User: The target is Mini-ribonuclease 3 from Negativicutes.

Target sequence: MRFDRFRAIVGSMFTPDGEGGIAERYEGIDVRLASPLVLAYIGDAYFHLFVRTRLLSFEQSQVHVLSDFAAQIVSAVWQAKAYHAIEERLTERERGIFRRGRNAKSHAPRRASVAEYHASTGFEALLGTLFLEKDTERLDEIAEWAFQAIAQGMMAEIAAKRGRRVKKGAAE

Starting minibinder: SVLEEARRLVPELEQEARDMAAAGEPEEEVQELRQVAMLAKYLLERGGDSEQVKKNLRAIIDAVKAAR

The two are predicted to dock like this:
Amino acid sequence: MRFDRFRAIVGSMFTPDGEGGIAERYEGIDVRLASPLVLAYIGDAYFHLFVRTRLLSFEQSQVHVLSDFAAQIVSAVWQAKAYHAIEERLTERERGIFRRGRNAKSHAPRRASVAEYHASTGFEALLGTLFLEKDTERLDEIAEWAFQAIAQGMMAEIAAKRGRRVKKGAAE
Amino acid sequence: SVLEEARRLVPELEQEARDMAAAGEPEEEVQELRQVAMLAKYLLERGGDSEQVKKNLRAIIDAVKAAR
Repeated sequence: MRFDRFRAIVGSMFTPDGEGGIAERYEGIDVRLASPLVLAYIGDAYFHLFVRTRLLSFEQSQVHVLSDFAAQIVSAVWQAKAYHAIEERLTERERGIFRRGRNAKSHAPRRASVAEYHASTGFEALLGTLFLEKDTERLDEIAEWAFQAIAQGMMAEIAAKRGRRVKKGAAE
Repeated sequence: SVLEEARRLVPELEQEARDMAAAGEPEEEVQELRQVAMLAKYLLERGGDSEQVKKNLRAIIDAVKAAR
């Protein structure tokens, strides 16, 4: 990279917004043309922050407990379940955004099925799209629906797991 | 009500998780109680009184009490 080009790039990153701040570089991004994986990259970060800030309301949590729990909540398994739980409340446009992200070519992590990972990518692409469009109200609404669906699902799973332990203990 | 029962249970679970951690109980079991307490607290504050939220809260209350 030539020095003059480098200086131009760095300069554009810190262009003032006239309000005493720095102008956002992603302003004017056409999300319809953006890679679904880039959109998911943004949505992944947004949802993690969304979850982490909500977990801070809980007493007596240590940083490693918060981090471990947040990682479970934002897992591909739970994001996939969340999308299916809320999908009827979405617009057709929003479901279309999900499908583009789900259908994008990517590498699934070891702990998720391919279908779960693709669905989580679709969900994150939806959140990333809304974030880049600055549709803050809709973004927060969908994220909240998803988080509540995850919370309910995890509680149900824990309740079922504890019920099996009690029955097994009694039979022994 | 279910909501009132859950509100009383949350601090009990939080204390139980602390007691188990201090006693050196398996971390997985300690974290399970912490997670239930945190999720229940969140749903009580944000979930409203939906029938699905009440159903999930009832299930976890019953499971916790059966283990005692």

Advisor: Every structure and binding change described here is a computational prediction, not an observation.

User: Does the binder mutation E32P compromise binding relative to the starting design?

Advisor: Yes, it compromises predicted binding. Glu32, in helix 2, rests against the target's Ile158 and forms salt bridges with its Lys161, Arg162 and Arg165. Proline only grazes Ile158, has no charge and may strain the helix. A new bridge from the binder's Glu29 to Arg165 apparently cannot compensate.

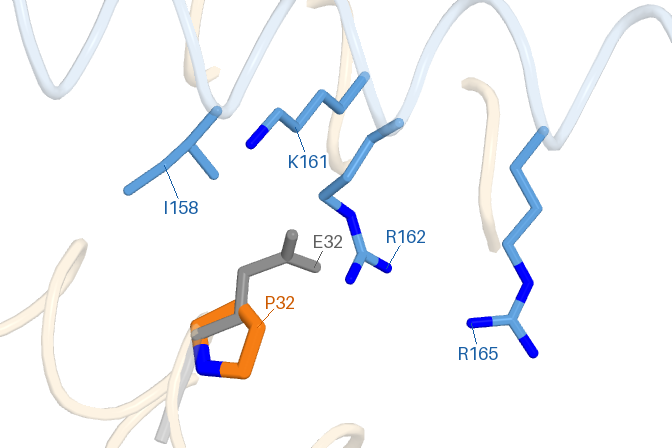
E32P, with the old side chain gray, the new one orange, and target Ile158, Lys161, Arg162 and Arg165 blue. Here and below, any dashes link polar atoms that lie close in one sampled model; the text goes by what most predictions agree on, which may be fewer bonds.

User: After the L39W mutation, does binding go down?

Advisor: Yes, it goes down in the model. Leu39, in helix 2, sits against the target's Phe69, Ala151 and Met155. Tryptophan also reaches Ile73, Phe147 and Met154, but the binder's Met38 and Tyr42 lose touch with target Leu55 and Arg54, respectively. The bulky ring probably displaces its neighbors.

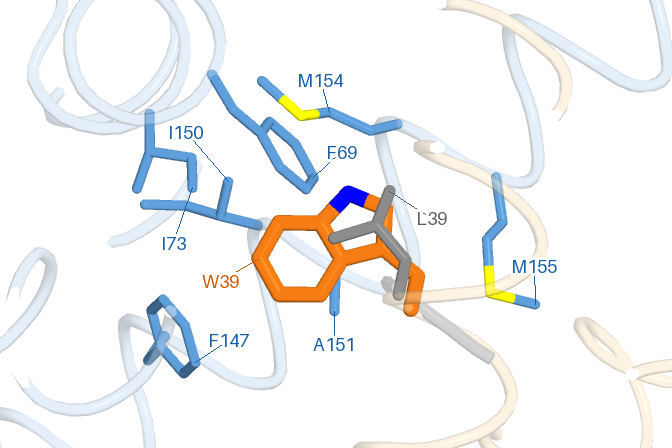
L39W among target Phe69, Ile73, Phe147, Ala151, Met154 and Met155.

User: Should I expect E32D to leave binding intact, or change it?

Advisor: Expect it to stay about intact. The shorter aspartate loses the target's Arg162 but keeps Ile158 and the bridges to Lys161 and Arg165, while the binder's Glu28 also pairs with Lys161. Retaining the negative charge seems sufficient, but with no gain, Glu32 stays.

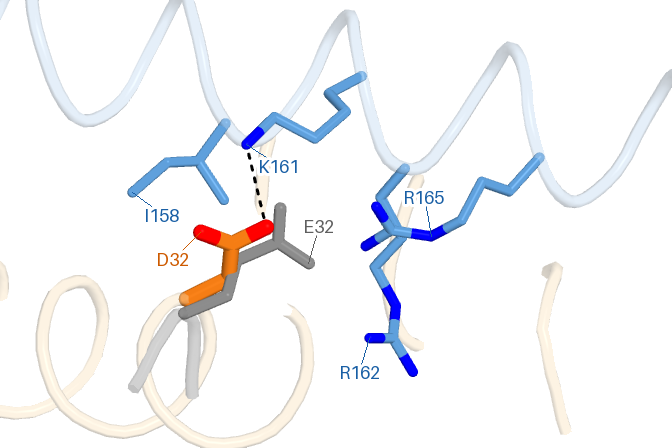
E32D beside target Ile158, Lys161, Arg162 and Arg165.

User: Does R18Y compromise binding?

Advisor: No, it roughly matches the starting design's predicted binding. Position 18 is in helix 1, and neither arginine nor tyrosine makes lasting contact with the target from there, which likely explains the indifference.

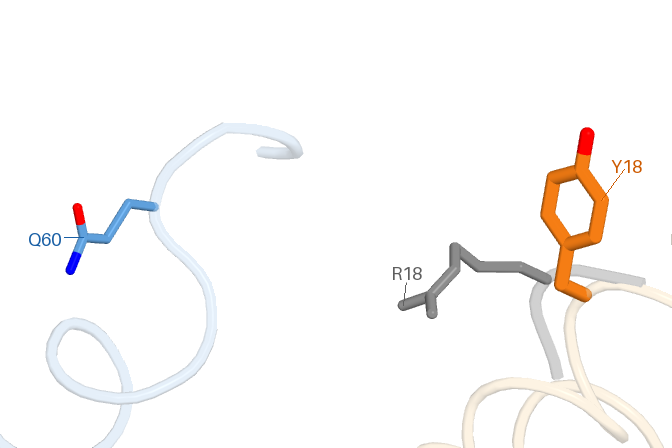
R18Y with target Gln60.

User: With Y42D, does binding drop?

Advisor: Yes, predicted binding drops sharply. Tyr42, in helix 2, lies against the target's Arg54, Phe58, Glu144 and Phe147 and hydrogen-bonds to Glu144. With aspartate, the model cannot place the binder reliably. Plausibly, losing the ring and putting a negative charge near Glu144 both hurt.

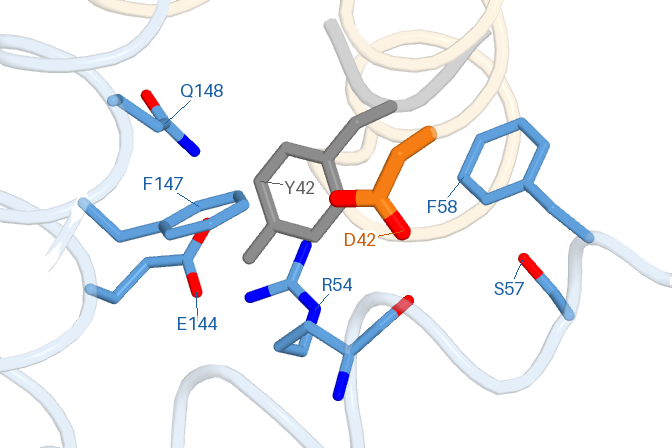
Y42D near target Arg54, Phe58, Glu144 and Phe147.

User: Should I expect Y42W to preserve binding, or change it?

Advisor: Expect a large change for the worse. Again no trustworthy binding arrangement emerges, so aromatic character alone is not enough. Tryptophan may be too wide for tyrosine's site, and it lacks the hydroxyl suited to the target's Glu144.

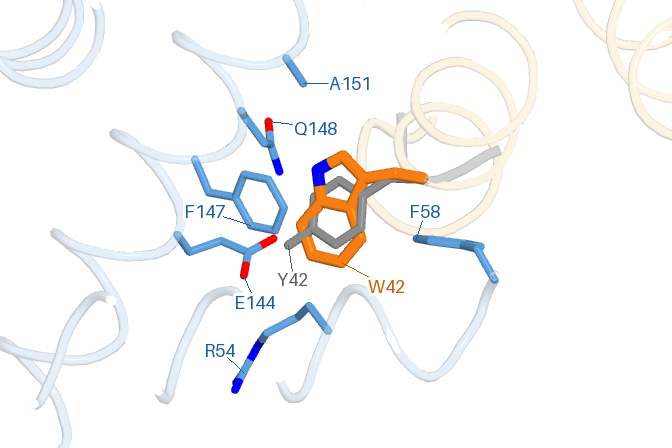
Y42W near target Arg54, Phe58, Glu144 and Phe147.

User: Does E32M weaken binding?

Advisor: Yes, predicted binding is far weaker, and the binder's placement becomes uncertain. Methionine cannot form salt bridges with the target's Lys161, Arg162 and Arg165, which supports the need for an acid here. The contacts don't explain why it fares worse than proline.

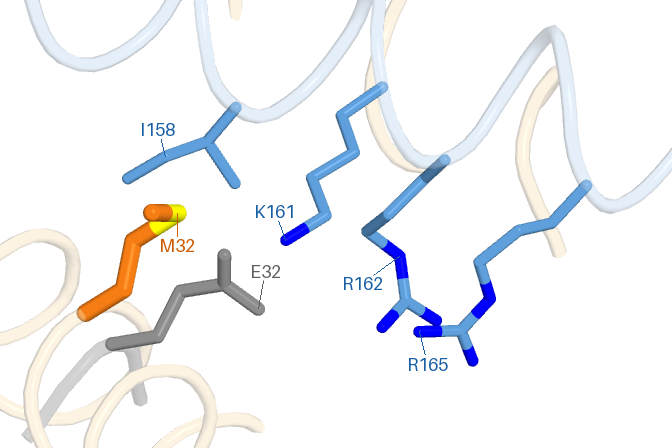
E32M beside target Ile158, Lys161, Arg162 and Arg165.

User: After A63M, does binding go down?

Advisor: No, it stays about level in the prediction. Ala63, in helix 3, touches the target's Ala159, and methionine extends to Arg162 as well. The binder's Glu29 also gains a bridge to target Arg165, yet these additions bring no clear benefit.

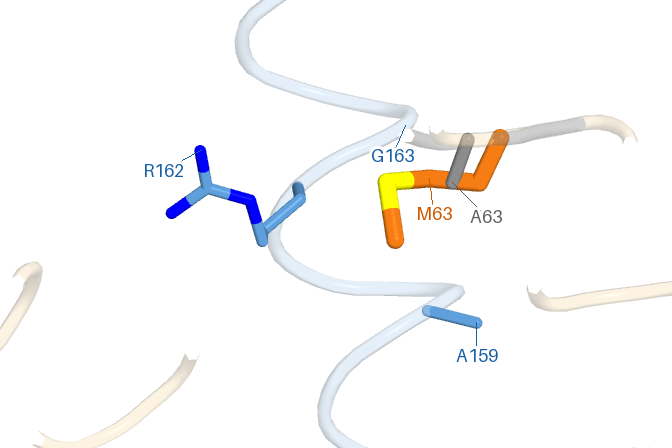
A63M near target Ala159, Arg162 and Gly163.

User: Will Y42M leave binding intact, or change it?

Advisor: It changes predicted binding for the worse, though less than aspartate or tryptophan. Methionine keeps the target's Phe58 and Phe147 but loses Arg54 and the hydrogen bond to Glu144, and the binder's Met38 slips off target Leu55. A flexible nonpolar chain seems to do only part of tyrosine's job.

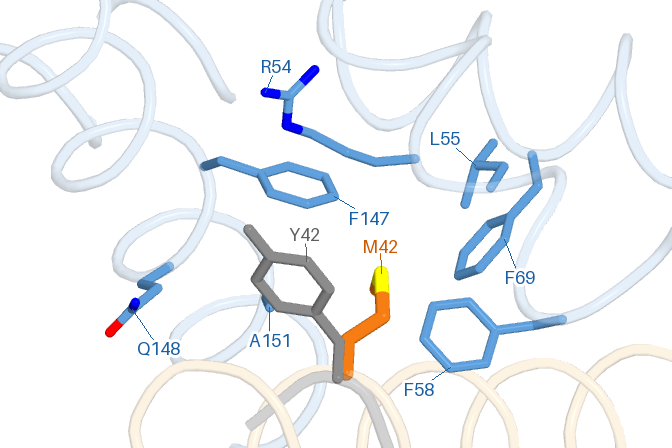
Y42M among target Arg54, Leu55, Phe58 and Phe147.

User: Does L43Y compromise binding?

Advisor: Yes, according to the model. Leu43, in helix 2, nestles against the target's Gln148, Ala151, Gln152 and Met155. Tyrosine keeps these and hydrogen-bonds to Gln148's backbone, but in helix 3, Asn56 loses target Gln152 and Ala63 loses target Ala159. The larger ring may push that helix out of position.

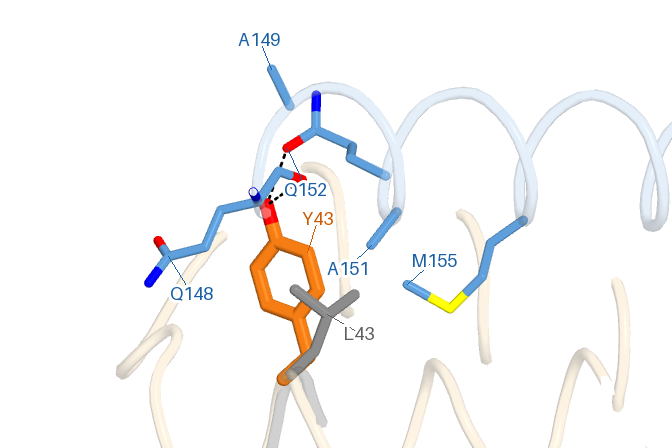
L43Y among target Gln148, Ala151, Gln152 and Met155.

User: With L43A, does binding fall?

Advisor: Yes, computed binding falls. Of leucine's partners on the target, alanine only brushes Met155, probably leaving a gap. Together with tyrosine, this suggests that the site needs a medium-sized side chain.

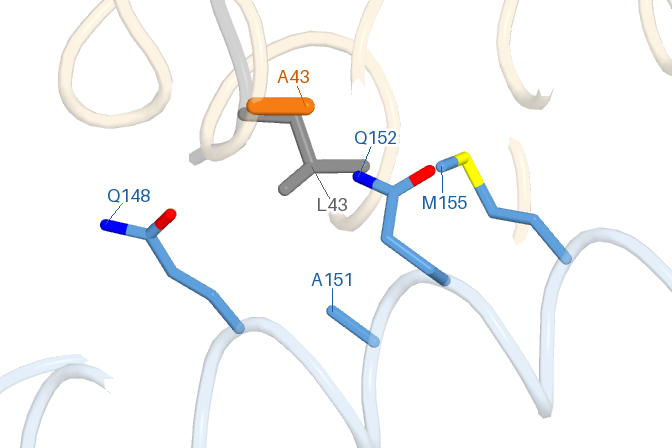
L43A among target Gln148, Ala151, Gln152 and Met155.

User: Should I expect N56E to leave binding intact, or alter it?

Advisor: Expect it to remain essentially intact. Asn56, in helix 3, touches and hydrogen-bonds to the target's Gln152. Glutamate keeps the contact without the bond, while the binder's Glu28 gains a bridge to target Lys161. That hydrogen bond appears dispensable.

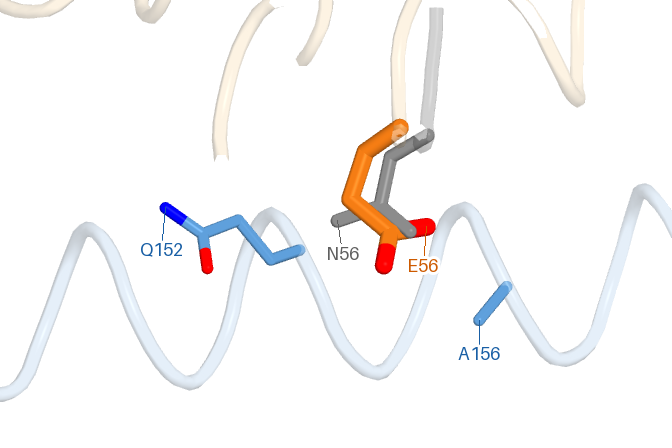
N56E near target Gln152 and Ala156.

User: Does L43E compromise binding?

Advisor: Yes, severely in the prediction, which no longer settles on a dependable complex. Replacing leucine with a charged group beside the target's nonpolar Ala151 and Met155 likely carries a heavy cost for shedding water.

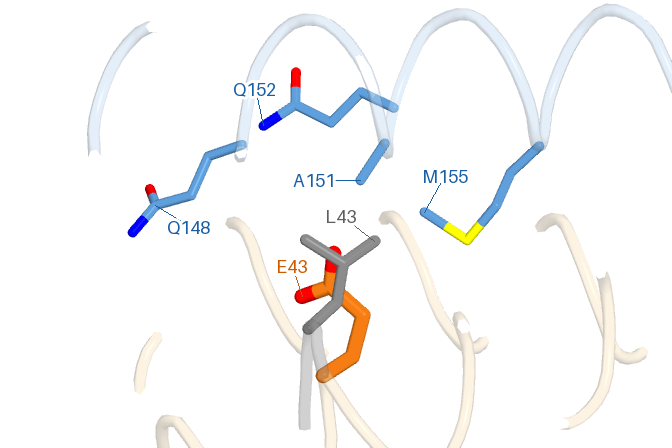
L43E among target Gln148, Ala151, Gln152 and Met155.

User: After Q31W, does binding go down?

Advisor: Yes, predicted binding goes down. Gln31, in helix 2, only skims the target's Val65, whereas tryptophan lies against Val65, Asp68 and Phe69. The binder's Glu28 and Glu32 also gain contact with target Lys161. These added contacts don't explain the decline.

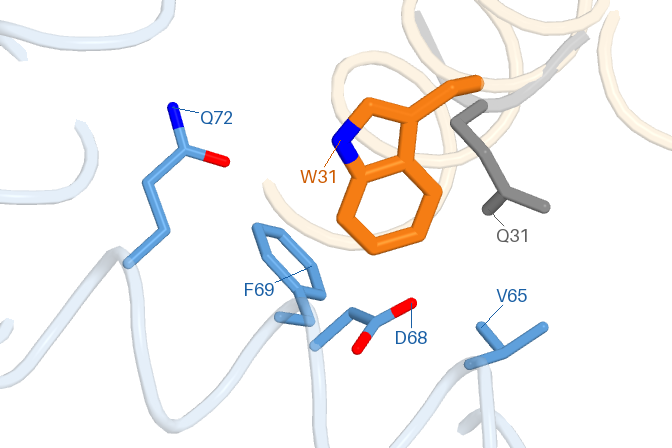
Q31W beside target Val65, Asp68, Phe69 and Gln72.

User: Will Y42K preserve binding, or change it?

Advisor: It makes predicted binding much worse, with no reliable docking position. Lysine might in principle pair with the target's Glu144, but it replaces the ring with a positive charge near Phe58, Phe147 and Arg54. The site seems to want tyrosine's shape and neutrality.

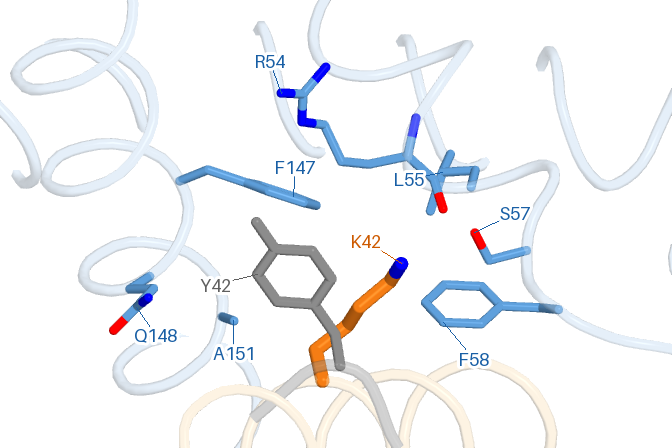
Y42K laid onto the earlier design's pose, near target Arg54, Phe58 and Phe147.

User: Does A63S compromise binding?

Advisor: No, it's a predicted improvement, and this becomes the best design so far. Serine keeps alanine's contact with the target's Ala159 and adds Arg162. Methionine reached both without benefit, so that contact alone is not the explanation. A small polar group may simply suit the charged neighbor better.

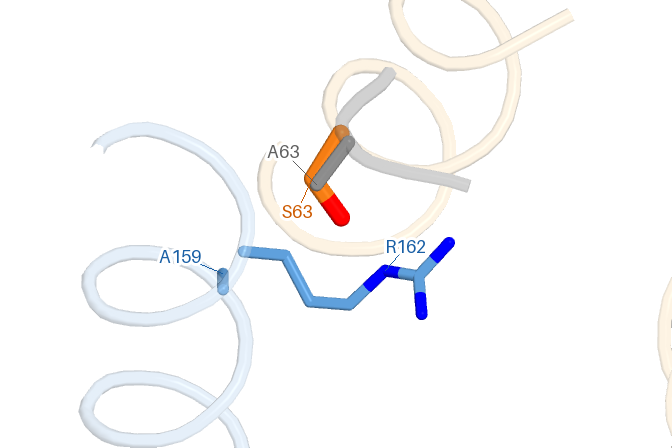
A63S beside target Ala159 and Arg162.

User: With N56D added to the A63S design, does binding drop?

Advisor: Yes, it drops steeply in the model. Aspartate retains asparagine's contact and hydrogen bond with the target's Gln152, while the binder's Leu57 loses target Met155. That hardly accounts for so large a decline. Since glutamate was tolerated earlier, the shorter chain may hold its charge too near the interface.

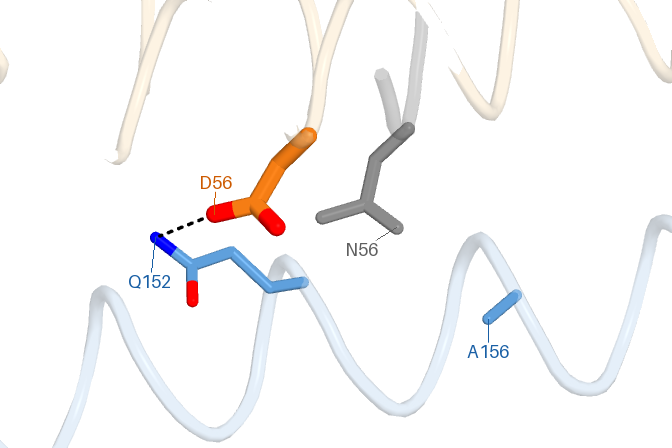
N56D near target Gln152 and Ala156.

User: Should I expect I60F to leave the A63S design's binding intact, or change it?

Advisor: Expect a change for the worse. Ile60, in helix 3, meets the target's Met155, Ile158 and Ala159. Phenylalanine loses Ile158, and the binder's Glu32 and Glu45 lose target Arg162 and Phe58, respectively. Despite some new contacts elsewhere, the flat ring seems to fit less well than branched isoleucine.

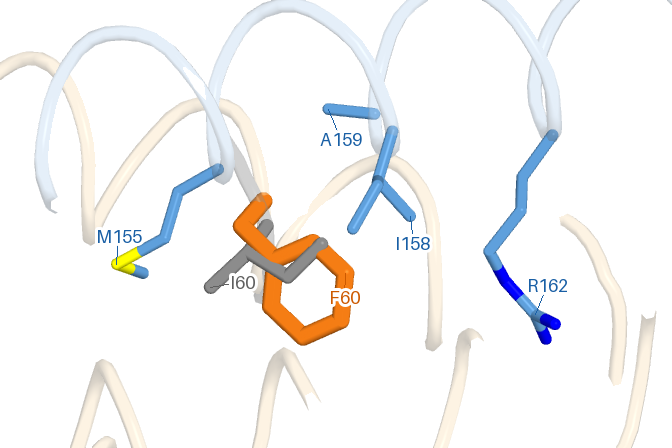
I60F among target Met155, Ile158, Ala159 and Arg162.

User: Does G48V compromise binding relative to the best design so far?

Advisor: No, it's a large predicted improvement, and it is kept. Gly48, in the loop between helices 2 and 3, has no stable target contact, whereas valine rests on the target's Gln148. The binder's Glu29 gains bridges to target Arg162 and Arg165, and its Val36 reaches target Met155. The binder gives up Arg46's backbone hydrogen bond with Gln148, Met38's contact with Leu55 and Glu45's with Phe58. Valine may both add packing and stiffen the loop, settling the binder differently.

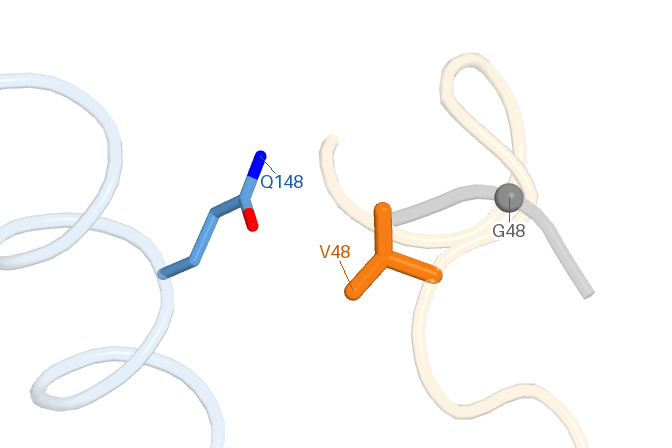
G48V beside target Gln148.

User: Which design comes out best overall?

Advisor: The one carrying A63S/G48V. Its predicted binding is far better than the starting design's, and its interface is modelled with confidence.

Final sequence: SVLEEARRLVPELEQEARDMAAAGEPEEEVQELRQVAMLAKYLLERGVDSEQVKKNLRAIIDSVKAAR

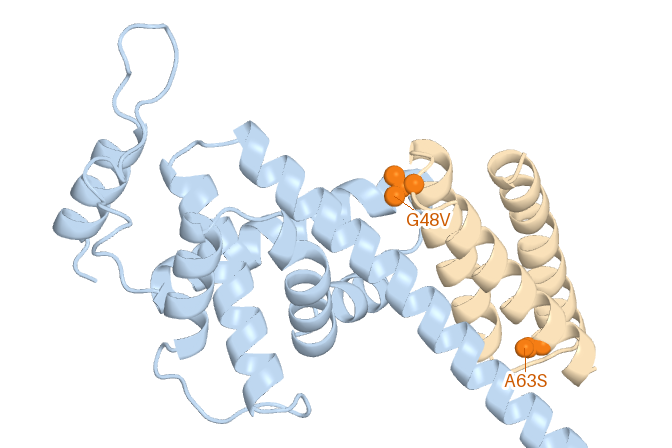
The final complex, with the target pale blue, the binder pale orange and the side chains changed by A63S/G48V as orange spheres.

User: What does this target want from a binder?

Advisor: The predictions favor a closely fitted, mostly nonpolar helix 2. Binder position 42 needs tyrosine, lying against the target's Phe58 and Phe147 and hydrogen-bonding to Glu144. Leucine suits position 39, against target Phe69, Ala151 and Met155, and position 43, against Gln148, Ala151 and Gln152.

They also favor an acid at binder position 32, joined in the final design by Glu29, facing the target's basic patch of Lys161, Arg162 and Arg165. In helix 3, the preferred residues are isoleucine at 60, against target Ile158 and Ala159, and serine at 63, beside Arg162. Valine at loop position 48 supplies packing on target Gln148.

The predictions argue against larger aromatics at binder positions 31, 39, 42, 43 and 60, charges at 42 or 43, alanine at 43, aspartate at 56 and loss of the acid at 32. Extra contacts alone do not ensure better predicted binding, especially when existing ones are lost.